# Nanobody variants against a Burkholderiaceae DUF4087 domain-containing protein

Target, the DUF4087 domain-containing protein: MNCRHLLRAFLVCLSIALLNSHALAQTRENRCGWLHNPTPANWWLDDKNGSWTLSTMGDKPVPGFDNLPDMTSRDWVVTNAGGHGYGCACIDMDTDKGSSTVTRVHSAKVLPLKRCKADRSLPAP

Starting nanobody, numbered sequentially along the chain: QLQLVESGGGLVQAGGSMRLSCAASRNIDDYLMGWHRQAPGKQRELVAKIYEELTYYADSVKGRFTISRDNTKNTVYLQMNSLKVEDTAVYYCAADDSPKLKTYWGQGTQVTVSS

Folding the sequences together gives this model.
Amino acid sequence: MNCRHLLRAFLVCLSIALLNSHALAQTRENRCGWLHNPTPANWWLDDKNGSWTLSTMGDKPVPGFDNLPDMTSRDWVVTNAGGHGYGCACIDMDTDKGSSTVTRVHSAKVLPLKRCKADRSLPAP
Amino acid sequence: QLQLVESGGGLVQAGGSMRLSCAASRNIDDYLMGWHRQAPGKQRELVAKIYEELTYYADSVKGRFTISRDNTKNTVYLQMNSLKVEDTAVYYCAADDSPKLKTYWGQGTQVTVSS
Repeated sequence: MNCRHLLRAFLVCLSIALLNSHALAQTRENRCGWLHNPTPANWWLDDKNGSWTLSTMGDKPVPGFDNLPDMTSRDWVVTNAGGHGYGCACIDMDTDKGSSTVTRVHSAKVLPLKRCKADRSLPAP
Repeated sequence: QLQLVESGGGLVQAGGSMRLSCAASRNIDDYLMGWHRQAPGKQRELVAKIYEELTYYADSVKGRFTISRDNTKNTVYLQMNSLKVEDTAVYYCAADDSPKLKTYWGQGTQVTVSS
């Protein structure tokens, strides 16, 4: 058995491992919790892991967010002028694990308020 | 139904200034108002937005463009200074009926910047 074959096999395994590590930077996730819009342009989701920004007044919305339907059509709690408030939702999104940010929104589903109220892992809305 | 009508577009030389107006058919106090533009062969892009005293500008126009509103006239303005050829586009007024994620659009006004 000669050293050239062992060295080539070892380098190929290292290359495959390195390629796989950067593929974990973005992940498609379905996150559920309190969807907040207390003021225009400011949207975020509070789930069991924290707050996930979808839009702010000072920046562009996350790609795909503007394509969502009216999330206030049912089970929406008004807390501010113009019908602003919060609801319970699941959002299908891409996230960047390194920065803990939302990089794309694919879709969303309105949930009954009781789903979030009964979830002990969520903060109060 | 909210209607938006843009005006003030036209031909201007590079380095010049222009002011766009957007007249709304009714009260706009609670709307998130904005200007978008679409250059030939490109997608429509956000230029600026305003809600109450809060503003946002795209990086490409920051320091050159100013959005403002006069709620007593139901009108939004875009003051465009130091115009560049790349500012050539159709400019659209938009009103977001937040939180419903519904946008009302104007018909657009052409801005052409010549070198």

Nothing here is measured; every structure and every effect on binding is a prediction.

## The edge of CDR3 and the contact with target M57

T103->K: a better binder, by prediction. In the binder's CDR3, T103 has no stable contact with the target, whereas lysine forms a salt bridge with target D66. The longer, positively charged side chain probably gains by reaching a carboxylate that threonine cannot. This variant becomes the reference, the design on which further replacements are made and judged.

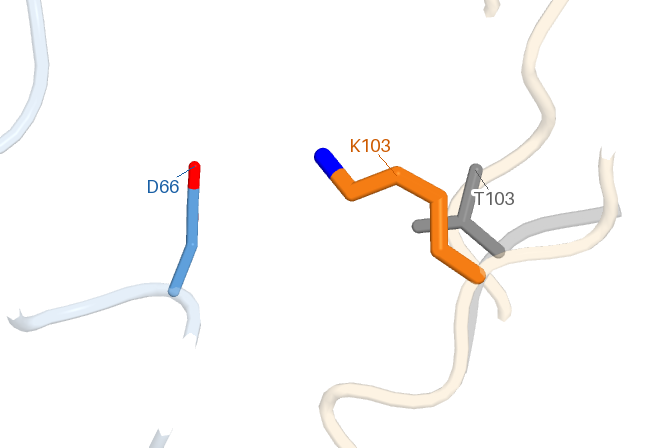
T103->K beside target D66, with the old side chain in gray, the new one in orange and the target in blue. These views use one predicted model apiece and draw its polar contacts as dashes; the text follows the consensus of the predictions, so the two can differ.

The D30->Q/L54->F variant's predicted affinity increases. Binder position 30, in CDR1, makes no lasting contact either way, while position 54, in CDR2, rests against target M57 before and after. An aromatic ring is a good partner for methionine, which may explain the gain, though neither replacement is tested alone. Binder Y56 loses a contact with target K60. Both replacements enter the reference.

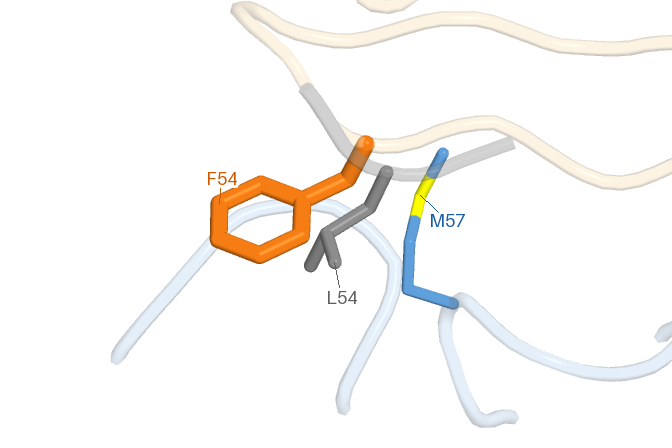
L54->F next to target M57.

## The CDR2 and CDR3 contact surfaces

Carrying Y56->S/L101->W, the binder is expected to bind far worse than the reference. In the reference, binder Y56 in CDR2 lies along target G58 and D59, and binder L101 in CDR3 sits against the hydrophobic target residues W43, F65 and L68. The variant cannot be placed reliably on the target. Serine may give up too much surface, tryptophan may be too bulky, or both.

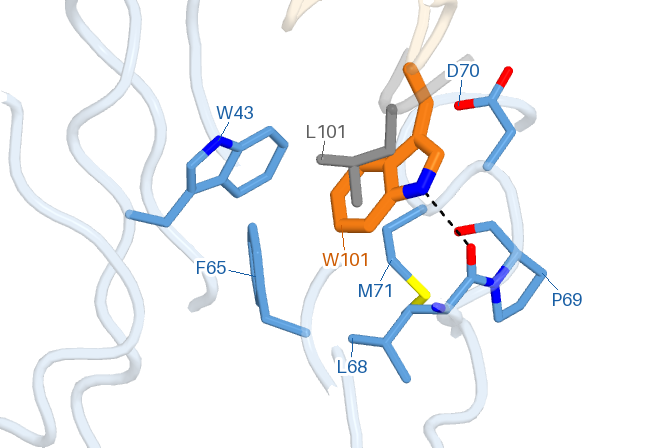
L101->W among target W43, F65, L68 and their neighbors.

The K49->G/S98->A variant is predicted to be much less able to bind. Binder K49, in CDR2, hydrogen bonds to the backbone of target T56 and D59 and leans on M57. Binder S98, in CDR3, touches target P40 and hydrogen bonds to H84. Neither new residue can make side-chain hydrogen bonds, a plausible reason why no convincing complex emerges.

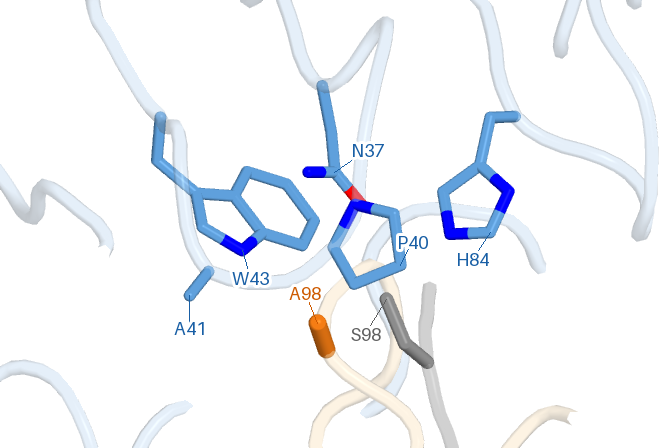
S98->A, laid onto the earlier design's pose, near target P40 and H84.

K49->F/L101->Y: a far worse binder in the prediction. Phenylalanine lacks the amine that binder K49 offers the target backbone, and tyrosine puts a large ring with a polar tip where leucine meets target W43, F65 and L68. The binding geometry becomes uncertain, and either replacement could be responsible.

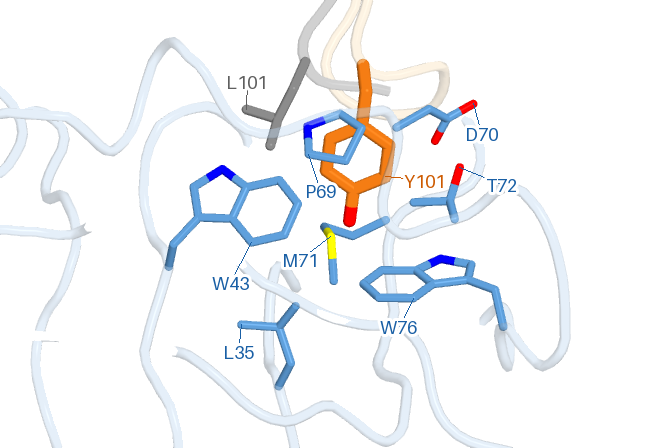
L101->Y, superimposed on the earlier design's pose, near target W43, P69 and M71.

The Y56->W variant's computed affinity decreases. Tryptophan keeps the contacts with target G58 and D59 and adds K60, while binder S98 gains a hydrogen bond to target N37. These contacts do not explain the loss, but they show that a ring touching more of the target need not be an improvement. The reference keeps Y56.

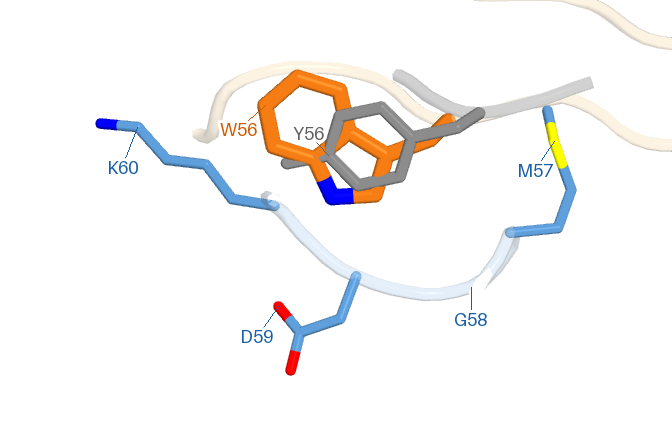
Y56->W along target M57, G58, D59 and K60.

With Y51->F/P99->Y, the binder is modelled as binding far worse than the reference. Binder Y51, in CDR2, contacts target P40 and M57, and binder P99, in CDR3, nestles among target W43, T72, G83 and H84. The variant has no dependable placement. Exchanging a compact, rigid proline for tyrosine is the more drastic change, but the lost hydroxyl at position 51 may also matter.

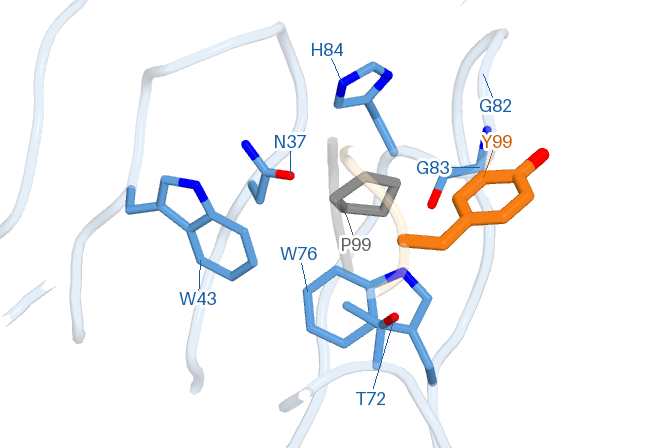
P99->Y amid target W43, T72, G83 and H84.

## The margin of CDR1

The Q30->D/Y31->V variant is predicted to leave the binder better able to bind. Neither position holds a steady contact with the target before or after, so the contacts offer no explanation; an indirect effect on the shape of CDR1 is possible. The variant becomes the reference, returning binder position 30 to its starting aspartate and adding V31 to F54 and K103.

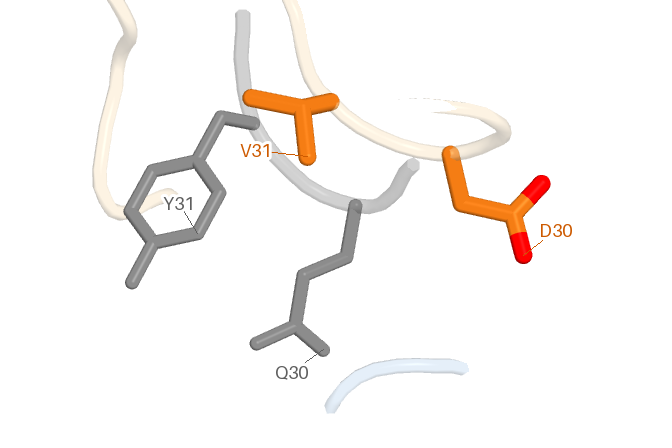
Q30->D/Y31->V, with no target residue near enough to be drawn.

## The target loops facing CDR2 and CDR3

Y56->S/S98->D: a much weaker binder, as computed. In the current reference, binder Y56 covers target G58, D59 and K60, and binder S98 sits against target P40 and H84, hydrogen bonding to the histidine. No trustworthy complex is obtained for the variant. It removes a ring from one site and puts a charge into another, and the two effects cannot be separated.

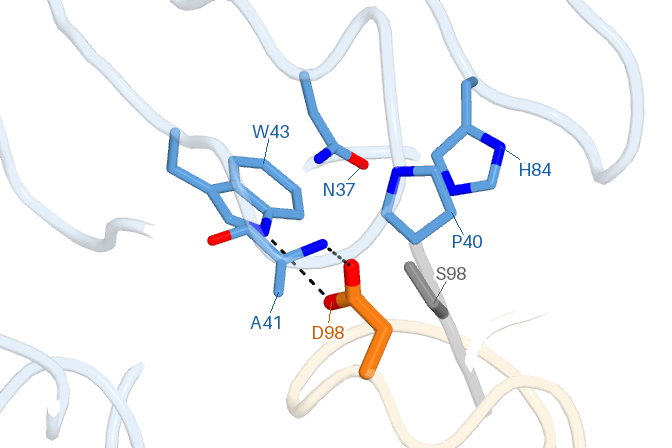
S98->D near target N37, P40 and H84.

The K100->R variant's predicted affinity is roughly maintained. Either residue at this CDR3 position lies against target D70, consistent with both being long and positively charged. The salt bridge from binder K103 to target D66 drops out without an evident net cost. The reference retains K100.

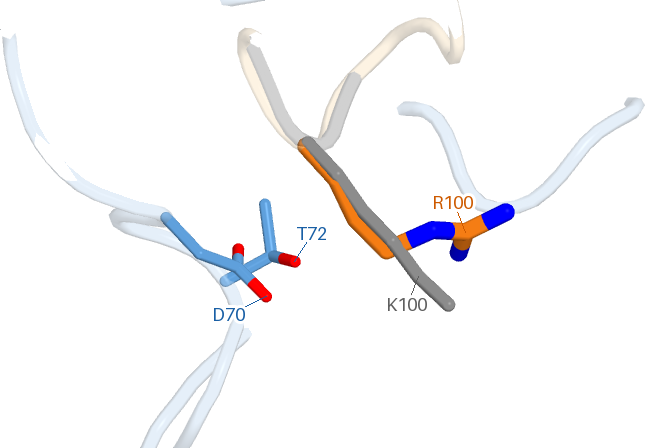
K100->R beside target D70 and T72.

Carrying Y56->D, the binder is expected to bind far worse than the reference. Where tyrosine spans target G58, D59 and K60, aspartate only grazes M57 and G58. The disturbance spreads: binder K49 trades its backbone hydrogen bond at target T56 for one at M57, binder L32 loses target A41, and binder L46 loses target K60. A new hydrogen bond from binder S98 to target N37 does not compensate. The likely cause is the missing ring, perhaps compounded by a negative charge near target D59.

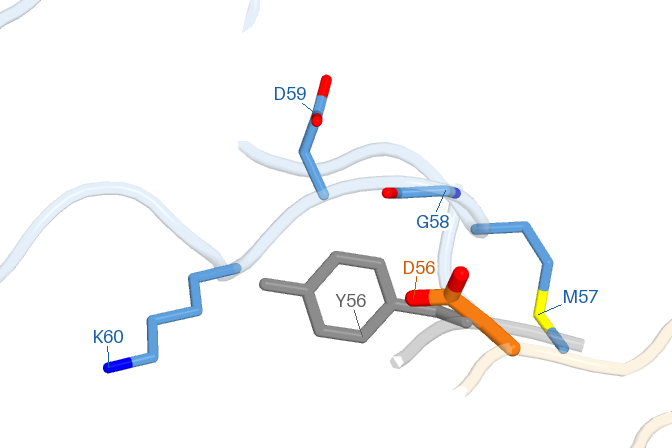
Y56->D facing target M57, G58, D59 and K60.

## The target's hydrophobic surfaces at W43 and M57

The L32->I/L101->F variant is predicted to leave the binder much less able to bind. In CDR1, isoleucine keeps leucine's contacts with target P40, A41 and M57. Phenylalanine extends position 101's contacts from target W43 and F65 to L68 and P69, and binder S98 gains a hydrogen bond to target N37. However, binder D96 now approaches the like-charged target D66. Repulsion or a strained fit may outweigh the added contact, though neither replacement can be singled out.

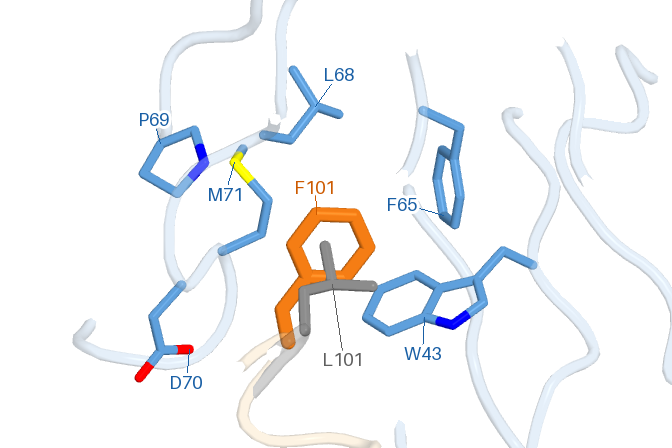
L101->F against target W43, F65, L68 and P69.

I50->R/P99->T: a far poorer binder, by prediction. Binder I50, in CDR2, only brushes target M57, while binder P99 fits against target W43, T72, G83 and H84. The variant finds no well-defined position on the target. Threonine may loosen CDR3, and arginine may disturb the binder's own packing around CDR2.

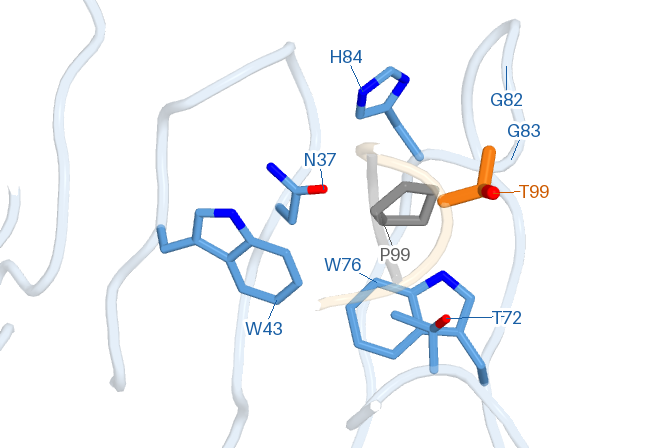
P99->T surrounded by target W43, T72, G83 and H84.

The E52->D/L101->K variant's modelled affinity decreases. Binder position 52, in CDR2, has no persistent contact in either form. Lysine keeps target W43 and F65, reaches L68 and P69, hydrogen bonds to the F65 backbone and forms a salt bridge with D66. Nearby, binder S98 shifts from target P40 to W43 and gains a backbone hydrogen bond with H84, and binder P99 picks up target N37. The cost of drawing a charge out of water onto a hydrophobic patch may exceed these gains, although E52->D could contribute.

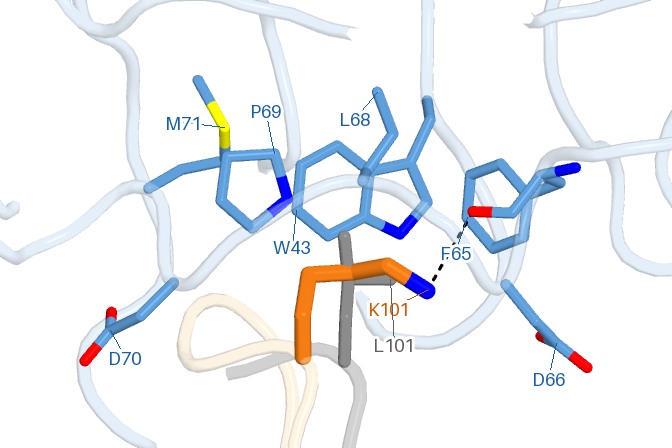
L101->K with target W43, F65, D66, L68 and P69.

With I50->V/Y51->A, the binder is computed to bind far worse than the reference. Valine shortens a residue that scarcely reaches target M57, and alanine removes the ring lying against target P40 and M57. The lost ring seems the likelier cause, but the replacements come together and the resulting complex is too uncertain to inspect.

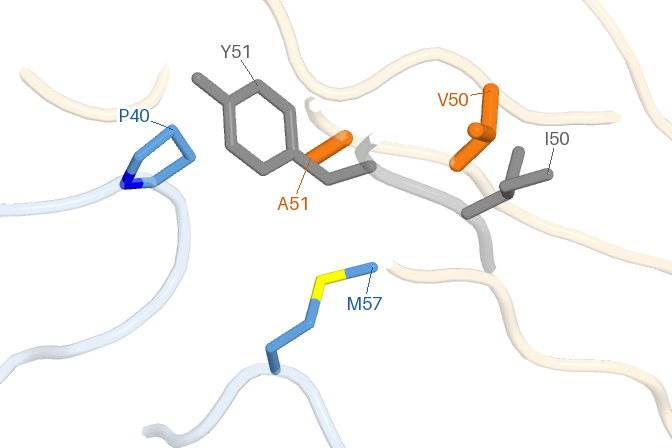
I50->V/Y51->A opposite target P40 and M57.

The Y56->R/S98->R variant is expected to be far less able to bind. Long, charged side chains replace both the ring over target G58, D59 and K60 and the small serine bonded to target H84. No reliable binding mode results, so crowding at binder position 98 and lost packing at 56 remain inferences.

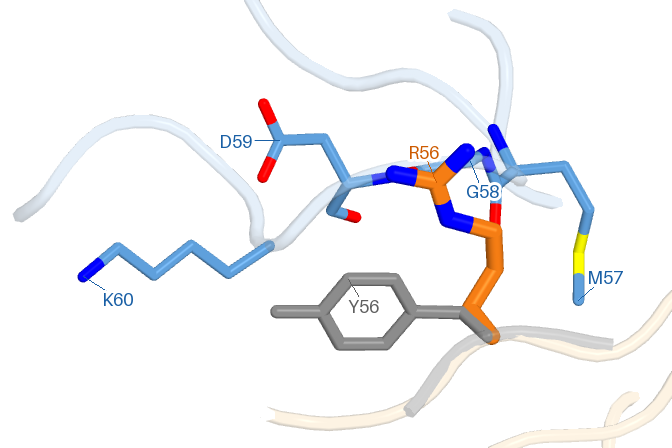
Y56->R, overlaid on the earlier design's pose, beside target M57, G58, D59 and K60.

K100->S/L101->P: a much worse binder in the model. Serine is probably too short to match lysine's contact with target D70. Proline lacks leucine's reach toward target W43 and F65 and restricts the CDR3 backbone. Either could account for the variant having no clear placement.

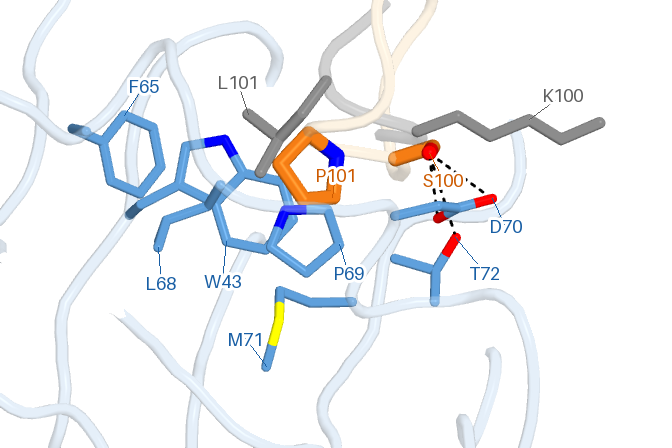
K100->S/L101->P near target W43, F65 and D70.

The E53->D/L101->R variant's predicted affinity falls sharply. Binder position 53, in CDR2, forms no stable contact with either side chain. Arginine retains target W43 and F65, adds L68, and hydrogen bonds to the backbone of F65, L68 and P69. As with lysine, polar bonds may fail to repay placing a charge on a hydrophobic surface, though the accompanying replacement again prevents firm attribution.

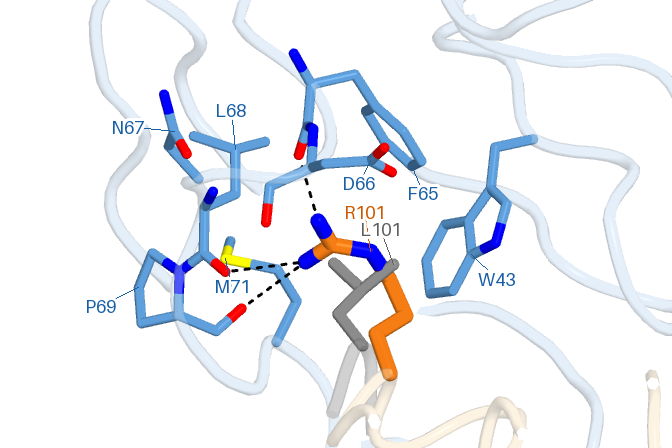
L101->R among target W43, F65, L68 and P69.

## The whole interface

The best design carries Y31->V/L54->F/T103->K relative to the start. It is predicted to bind far better than the starting nanobody, and its interface is modelled with confidence.

Its sequence: QLQLVESGGGLVQAGGSMRLSCAASRNIDDVLMGWHRQAPGKQRELVAKIYEEFTYYADSVKGRFTISRDNTKNTVYLQMNSLKVEDTAVYYCAADDSPKLKKYWGQGTQVTVSS

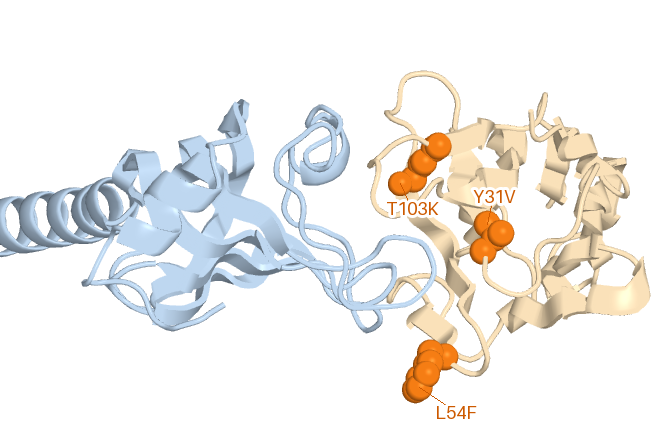
The final complex, with the target in pale blue, the binder in pale orange and the side chains that differ from the start as orange spheres.

Along the target loop from T56 to K60, the predictions favor a binder that combines hydrophobic packing with hydrogen bonds to the backbone. Binder L32, Y51 and F54 gather around target M57, binder K49 bonds to the loop's backbone, and framework L46 touches target K60. Binder position 56 does best with tyrosine: as single replacements, tryptophan is worse and aspartate far worse.

In CDR3, the predictions favor a small hydrogen-bonding serine at 98, a compact proline at 99 and a medium-sized aliphatic leucine at 101, facing target H84, W43 and F65. These preferences, like those at binder positions 32, 49, 51 and 54, rest on paired replacements. Positive charge is favored opposite the target's acidic residues, with lysine or arginine at binder position 100 by target D70 and lysine at 103 by target D66. Binder V31 belongs to the favored design but has no clear role in contact.

The predictions argue against stripping the rings from CDR2, replacing binder K49 or P99, putting bulk or charge at 98, and placing aromatic residues, positive charges or proline at 101. Extra contacts alone are a poor guide on this target, since several variants add them and are still predicted to bind worse.